# Reading a minibinder's interface with the ATP-binding protein y4pL

The target is insertion sequence ATP-binding protein y4pL from Magnetospirillum sp. SS-4, possibly one domain of it: MDAKISPQGVTIARDFTYRALRGLDRALFLKLGTCQWIRDHRHVILCGPTGIGKSWLACALGHKACREDISVLYQRVPRLFAALDLARGDGRYAKLLASLARPDLLILDDWGPQVMSADHRRDLMEIVEDRYGRGSLLITSQVPVNRWHEIVGDPTLADAILDRIVHAAYRIDLDGESMRKPQAGEELT

The starting binder has 67 residues: MSEEFLKSEEFIETIAKIVDEVFGDKDLVSMKDVKKAVEMLQNEYPGLTEEEALESIHDFMYDNGLL

A model of the two together, with the target as the first chain:
Amino acid sequence: MDAKISPQGVTIARDFTYRALRGLDRALFLKLGTCQWIRDHRHVILCGPTGIGKSWLACALGHKACREDISVLYQRVPRLFAALDLARGDGRYAKLLASLARPDLLILDDWGPQVMSADHRRDLMEIVEDRYGRGSLLITSQVPVNRWHEIVGDPTLADAILDRIVHAAYRIDLDGESMRKPQAGEELT
Amino acid sequence: MSEEFLKSEEFIETIAKIVDEVFGDKDLVSMKDVKKAVEMLQNEYPGLTEEEALESIHDFMYDNGLL
Repeated sequence: MDAKISPQGVTIARDFTYRALRGLDRALFLKLGTCQWIRDHRHVILCGPTGIGKSWLACALGHKACREDISVLYQRVPRLFAALDLARGDGRYAKLLASLARPDLLILDDWGPQVMSADHRRDLMEIVEDRYGRGSLLITSQVPVNRWHEIVGDPTLADAILDRIVHAAYRIDLDGESMRKPQAGEELT
Repeated sequence: MSEEFLKSEEFIETIAKIVDEVFGDKDLVSMKDVKKAVEMLQNEYPGLTEEEALESIHDFMYDNGLL
């Protein structure tokens, strides 16, 4: 159900009309809205500057998936790590990690640019490992993927974590570079 | 709905009540709960589109550190 002109339509296609000028083509947006990537246990990575609509797009895709009876958690990364810190201190850590492993889709919004602590690096590894081959991730970040090893911080753990995410991911840059200001008449692909 | 209405004190207070009821003390945000909040908001304001409701709920939660 595309968000064409319908007043009750899902907003994904319409939102992308306003924000797709920042590098996301319409065909890819509609494909993501089918949720097949989640059923295939693929991932989505959304990179771009603050305020460009990454969080809204992630929320819209998560809402669409939920309407398709896909279980979805939507977590802003700094707040998630704060919750994990509290859970370590009050004995709820294993339960919280189990909750992160269960949904079909886990949205990790606003990752970076702060370098991860050793605890958070381990937390991320646990999350990725528990979901490997069985659960999808949607990650938003203002940091381009080629710099993610810098925010993980430990080269060995960075390789292990990123290898489990990136090779199975659709990578989307919302910075407008794929929509360069062309000569008149050039169309989006 | 008008942009003025979507920024009104009445509308924001209704969102705050719904978000508090649905999310309470939860550590994690499920999209099932977001969807419930959207439905509750649309029930309060039948002229509100799903897109308007979702964006309003999302923006409120983001702005108040609830995401």

The site combines a helical face of the target (Ser55, Trp56, Cys59, His63, Cys66, Arg67), a strand (Val72 to Arg76) and a greasy patch around Leu96 and Leu100. A binder loop lies along the strand, while the binder's third and fourth helices meet the helical face.

Nothing here is measured; every structure and effect is predicted. Each step makes substitutions in the baseline, the best binder so far.

## 1. Positions 51, 58 and 66

Glutamate 51 to aspartate, histidine 58 to glutamine and leucine 66 to isoleucine are predicted to be strongly detrimental. The variant has no reliable placement, so there are no new contacts to read. Glutamine removes a ring that rests on target Ser55 and Cys59, one possible cause.

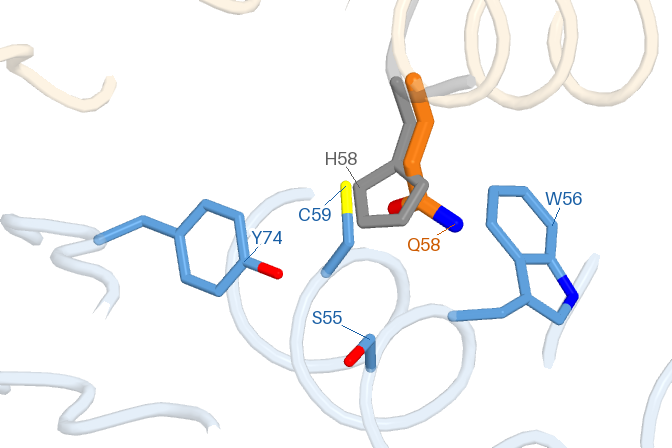
Histidine 58 (old, gray) to glutamine (new, orange), overlaid on the baseline pose near target Ser55, Trp56 and Cys59 (blue). Only one of the repeated predictions is pictured each time, with dashes for its possible hydrogen bonds; the text counts only contacts that most of the models share.

## 2. Positions 54, 55 and 58

For leucine 54 to histidine, glutamate 55 to arginine and histidine 58 to tyrosine, the computed call is very unfavorable. Again the pose is uncertain. Binder Leu54 normally lies against target Trp56 and His63, where a polar ring may fit poorly, and arginine replaces the salt-bridge partner of target Arg19 with a like charge.

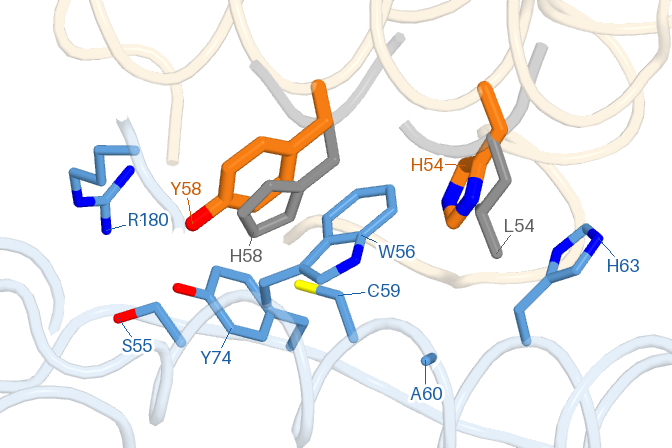
Histidine 58 to tyrosine and leucine 54 to histidine, near target Trp56, Cys59 and His63.

## 3. Positions 27 and 28

The sequence containing aspartate 27 to glutamine and leucine 28 to phenylalanine is predicted to bind more loosely. Glutamine trades a salt bridge with target Arg92 for contact with Ala83. Phenylalanine keeps leucine's partners and adds target Leu80, but binder Val29 loses its hydrogen bond to target Gln75. The larger ring may nudge the loop.

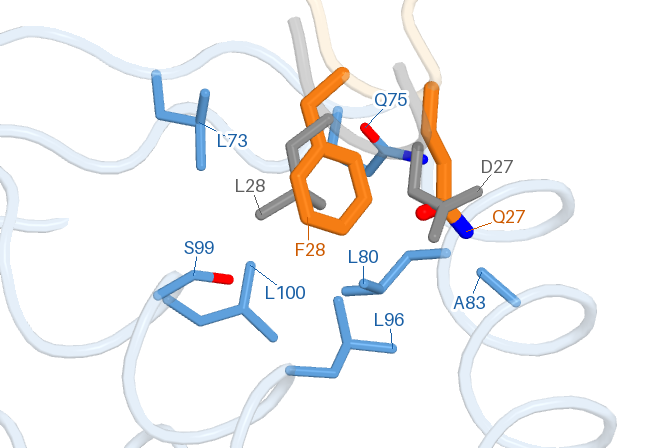
Leucine 28 to phenylalanine and aspartate 27 to glutamine, near target Leu73, Gln75, Leu80 and Ala83.

## 4. Positions 28, 29 and 67

After leucine 28 to valine, valine 29 to arginine and leucine 67 to isoleucine, the modelled affinity is much lower. No dependable pose emerges. All three original residues touch the target strand, and the shorter valine may underfill the patch formed by target Leu73, Leu96 and Leu100.

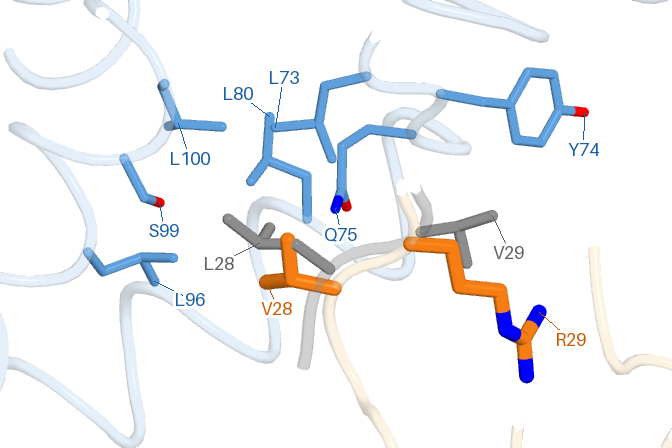
Leucine 28 to valine and valine 29 to arginine, near target Leu73, Tyr74, Leu96 and Leu100.

## 5. Positions 26, 31 and 58

Lysine 26 to serine, methionine 31 to lysine and histidine 58 to arginine are expected to lower affinity sharply. The binder cannot be placed with confidence. Its Met31 normally nestles among target Cys59, Gly62, His63, Cys66, Val72 and Tyr74, and burying a charge there is probably costly.

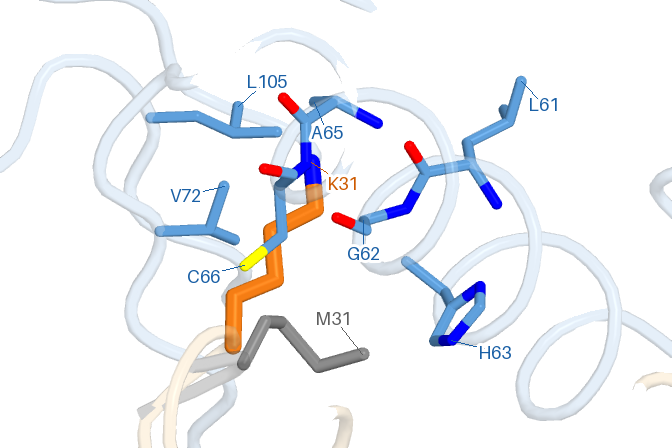
Methionine 31 to lysine, overlaid on the baseline pose near target Gly62, His63, Cys66 and Val72.

## 6. Positions 50 and 51

Glutamate 50 to isoleucine with glutamate 51 to aspartate is predicted to be detrimental. Isoleucine gives up the salt bridge to target Arg67 and only grazes His63. Aspartate finds target Val10, Thr11 and Ile12, hydrogen bonding to the Ile12 backbone, but this apparently does not compensate.

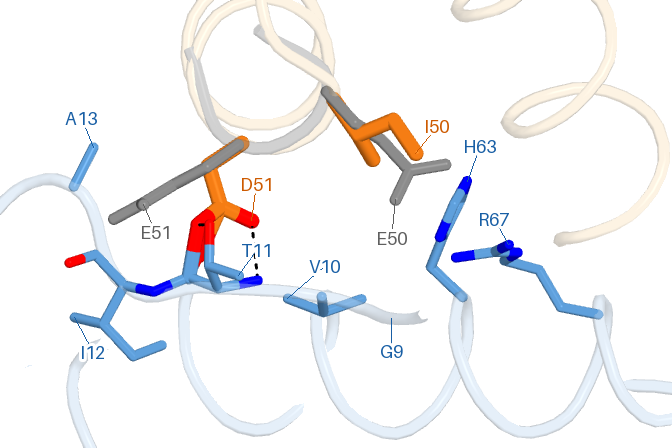
Glutamate 51 to aspartate and glutamate 50 to isoleucine, near target Ile12, His63 and Arg67.

## 7. Positions 50 and 55

For glutamate 50 to leucine and glutamate 55 to asparagine, the computed call is very unfavorable. The new residues still touch target His63 and Trp56, respectively, but the salt bridges to Arg67 and Arg19 vanish. Both variants lacking binder Glu50 fall behind, suggesting its charge matters.

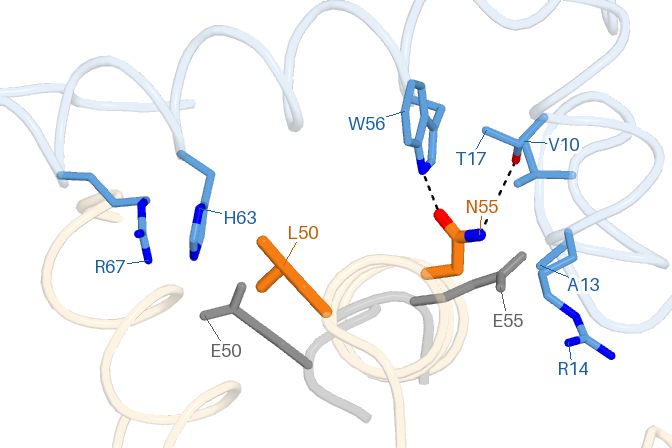
Glutamate 50 to leucine and glutamate 55 to asparagine, near target Trp56, His63 and Arg67.

## 8. Positions 51 and 54

The sequence containing glutamate 51 to aspartate and leucine 54 to phenylalanine is predicted to bind far more loosely. Its placement is unresolved. The same aspartate allows a pose in step 6, so suspicion falls on phenylalanine, perhaps too bulky beside target Trp56 and His63.

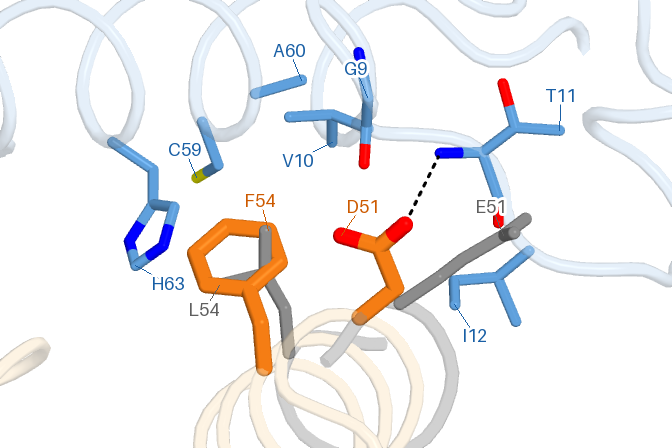
Leucine 54 to phenylalanine and glutamate 51 to aspartate, near target Ile12, Cys59 and His63.

## 9. Positions 31 and 66

After methionine 31 to phenylalanine and leucine 66 to arginine, the modelled affinity is much lower. Phenylalanine keeps methionine's contacts and adds target Ile107, while the hydrogen bond to target Gln75 passes from binder Val29 to Asp27. The new arginine, like leucine, only brushes target Arg79. These contacts do not explain so large a drop.

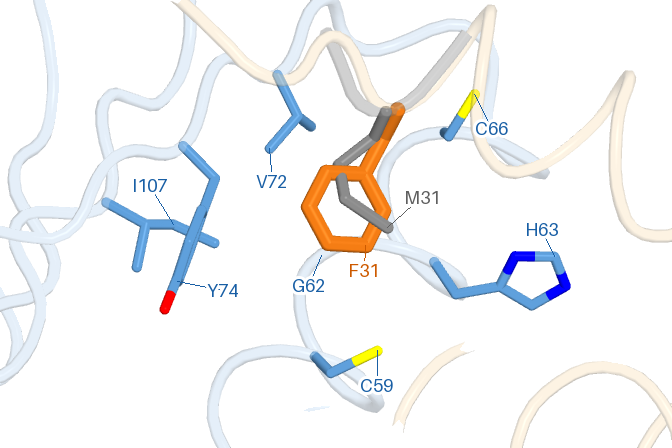
Methionine 31 to phenylalanine, near target Cys59, Val72, Tyr74 and Ile107.

## 10. Positions 27, 35 and 55

Aspartate 27 to isoleucine, lysine 35 to alanine and glutamate 55 to glutamine are expected to raise affinity, and together become the baseline. Isoleucine only skims target Gln75 and Ala83, alanine loosens the contact with Cys66, and glutamine stays against Trp56. The contacts leave the gain unexplained, but the lost salt bridges to target Arg92 and Arg19 are evidently dispensable here.

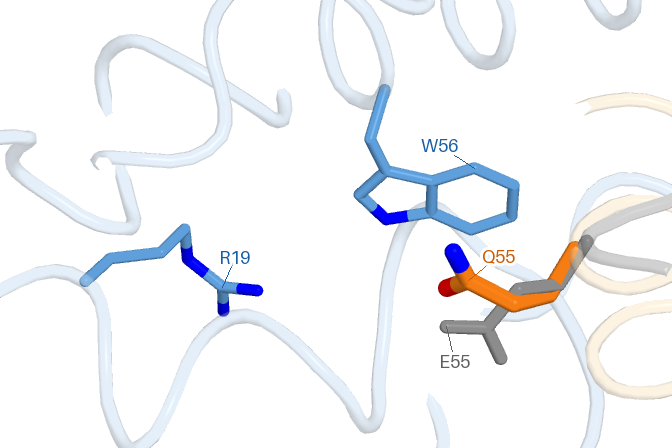
Glutamate 55 to glutamine, near target Arg19 and Trp56.

## 11. Positions 28, 51 and 54

Leucine 28 to lysine, glutamate 51 to lysine and leucine 54 to methionine are predicted to be strongly detrimental. No trustworthy pose remains. Lysine might suit the neighborhood of target Asp15, but at binder position 28 it brings charge to a leucine-rich patch, a plausible liability.

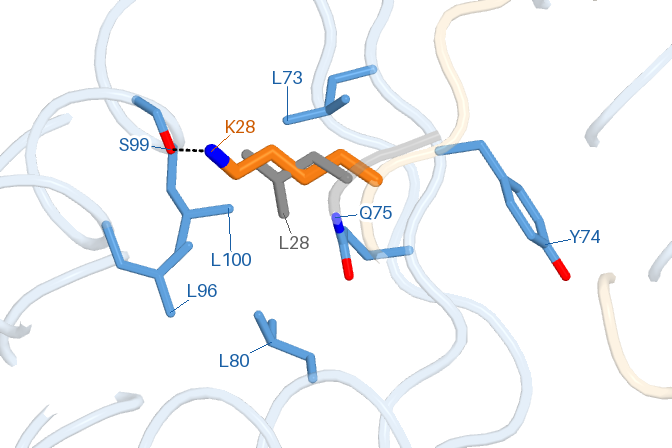
Leucine 28 to lysine, near target Leu73, Leu96 and Leu100.

## 12. Positions 29 and 51

For valine 29 to isoleucine and glutamate 51 to serine, the computed call is very unfavorable. Isoleucine keeps the backbone pairing with target Tyr74, but the bond to Gln75 moves to binder Ile27. Serine leaves target Thr11 and Asp15. Binder Met31, Leu54 and Tyr62 each lose a contact, suggesting a general loosening.

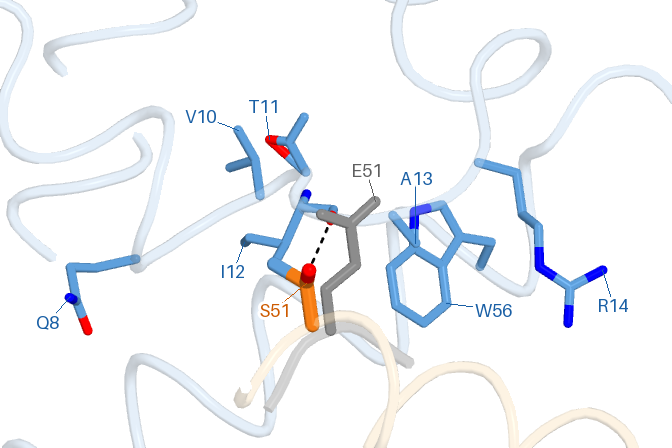
Glutamate 51 to serine, near target Thr11, Ile12 and Trp56.

## 13. Positions 54, 58 and 67

The sequence containing leucine 54 to methionine, histidine 58 to glutamate and leucine 67 to phenylalanine is predicted to bind more loosely. Glutamate bonds with target Arg14 and His63, and phenylalanine reaches Cys59. However, neither binder position 54 nor 58 still touches target Trp56, which may outweigh those gains.

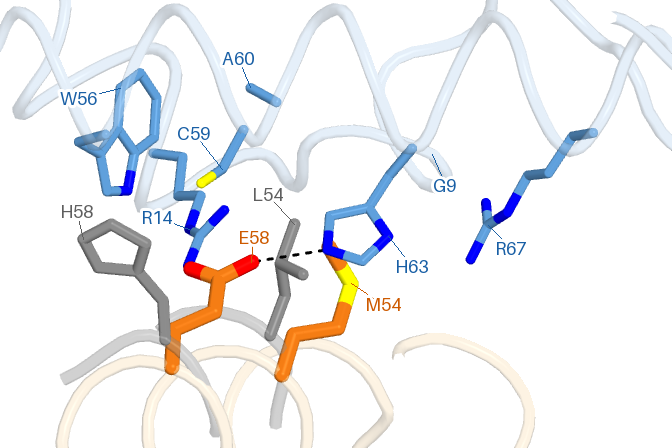
Histidine 58 to glutamate and leucine 54 to methionine, near target Arg14, Trp56 and His63.

## 14. Positions 31, 35 and 55

After methionine 31 to phenylalanine, alanine 35 to threonine and glutamine 55 to tyrosine, the modelled affinity is much lower. Threonine makes only glancing contacts and tyrosine stays on target Trp56, but the pose shifts. As in step 9, phenylalanine reaches target Ile107 while binder Val29 loses its bond to target Gln75, hinting that the rigid ring disturbs the loop.

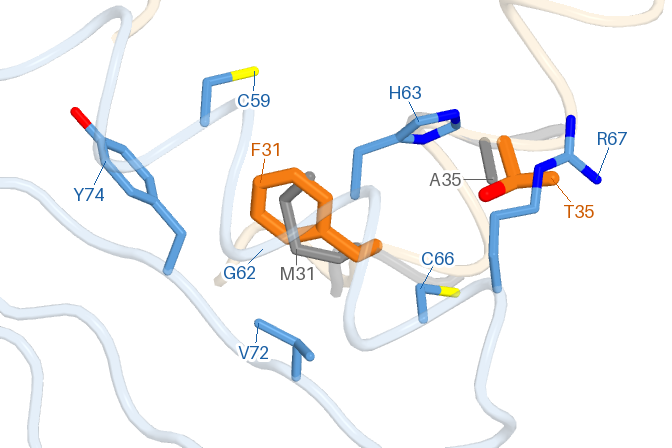
Methionine 31 to phenylalanine and alanine 35 to threonine, near target His63, Cys66 and Val72.

## 15. Positions 54 and 62

Leucine 54 to valine and tyrosine 62 to phenylalanine are expected to lower affinity sharply. Valine retains target His63 but loses Trp56 and Cys59, while phenylalanine keeps tyrosine's contact with Arg76. Lost reach at binder position 54 seems the likelier cause, though the missing hydroxyl may contribute.

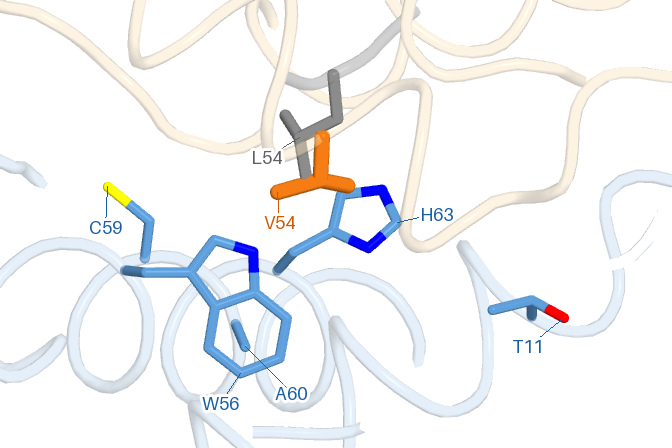
Leucine 54 to valine, near target Trp56, Cys59 and His63.

## 16. Positions 51 and 59

Glutamate 51 to valine with aspartate 59 to lysine is predicted to be beneficial, and becomes the baseline. Valine lightly touches target Asp15 and Trp56, removing a like-charge encounter with Asp15. That relief may help, although serine and lysine at position 51 do not rescue their variants. Binder residue 59 has no steady contact before or after, and the two effects cannot be separated.

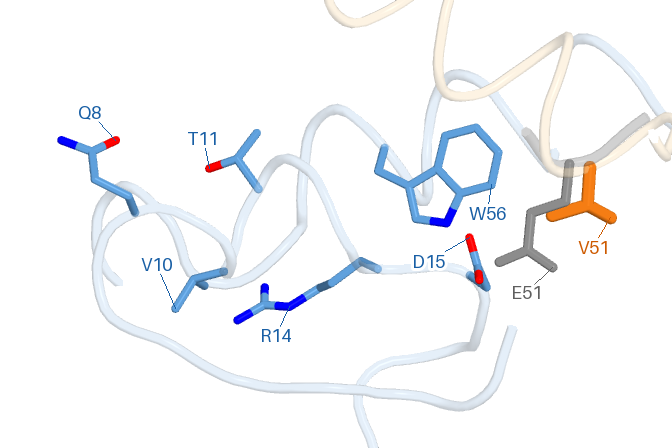
Glutamate 51 to valine, near target Thr11, Asp15 and Trp56.

## What this target wants

The best design combines steps 10 and 16: MSEEFLKSEEFIETIAKIVDEVFGDKILVSMKDVAKAVEMLQNEYPGLTEVEALQSIHKFMYDNGLL

It is predicted to bind far better than the start, with a confidently modelled interface.

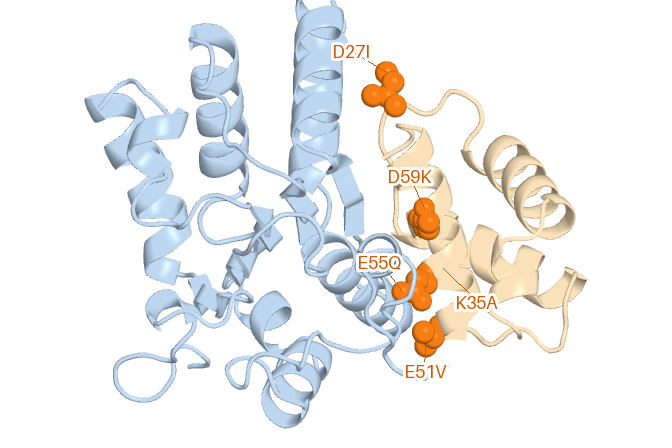
The final complex, with the target pale blue, the binder pale orange and side chains that differ from the start as orange spheres.

Since substitutions always come in groups, preferences at single positions are inferences. The predictions favor medium-sized hydrophobic anchors: binder Leu28 against target Leu73, Leu96 and Leu100, Met31 between the helical face and strand, and Leu54 against target Trp56, Cys59 and His63. They also favor keeping the backbone hydrogen bonds from binder Val29 and Met31 to target Tyr74, Gln75 and Val72.

Around these anchors, the favored binder has acidic Glu50 facing target Arg67, neutral Gln55 on target Trp56, and the His58 ring hydrogen bonding to target Tyr74. Binder Tyr62 and Leu67 cover target Arg76, and the binder's Gly65 backbone bonds to target Arg79.

The predictions argue against charge or aromatic bulk at binder positions 28, 31 and 54, shortening either leucine, removing Glu50 and, more tentatively, placing an acid beside target Asp15. Extra contacts alone do not signal a better design.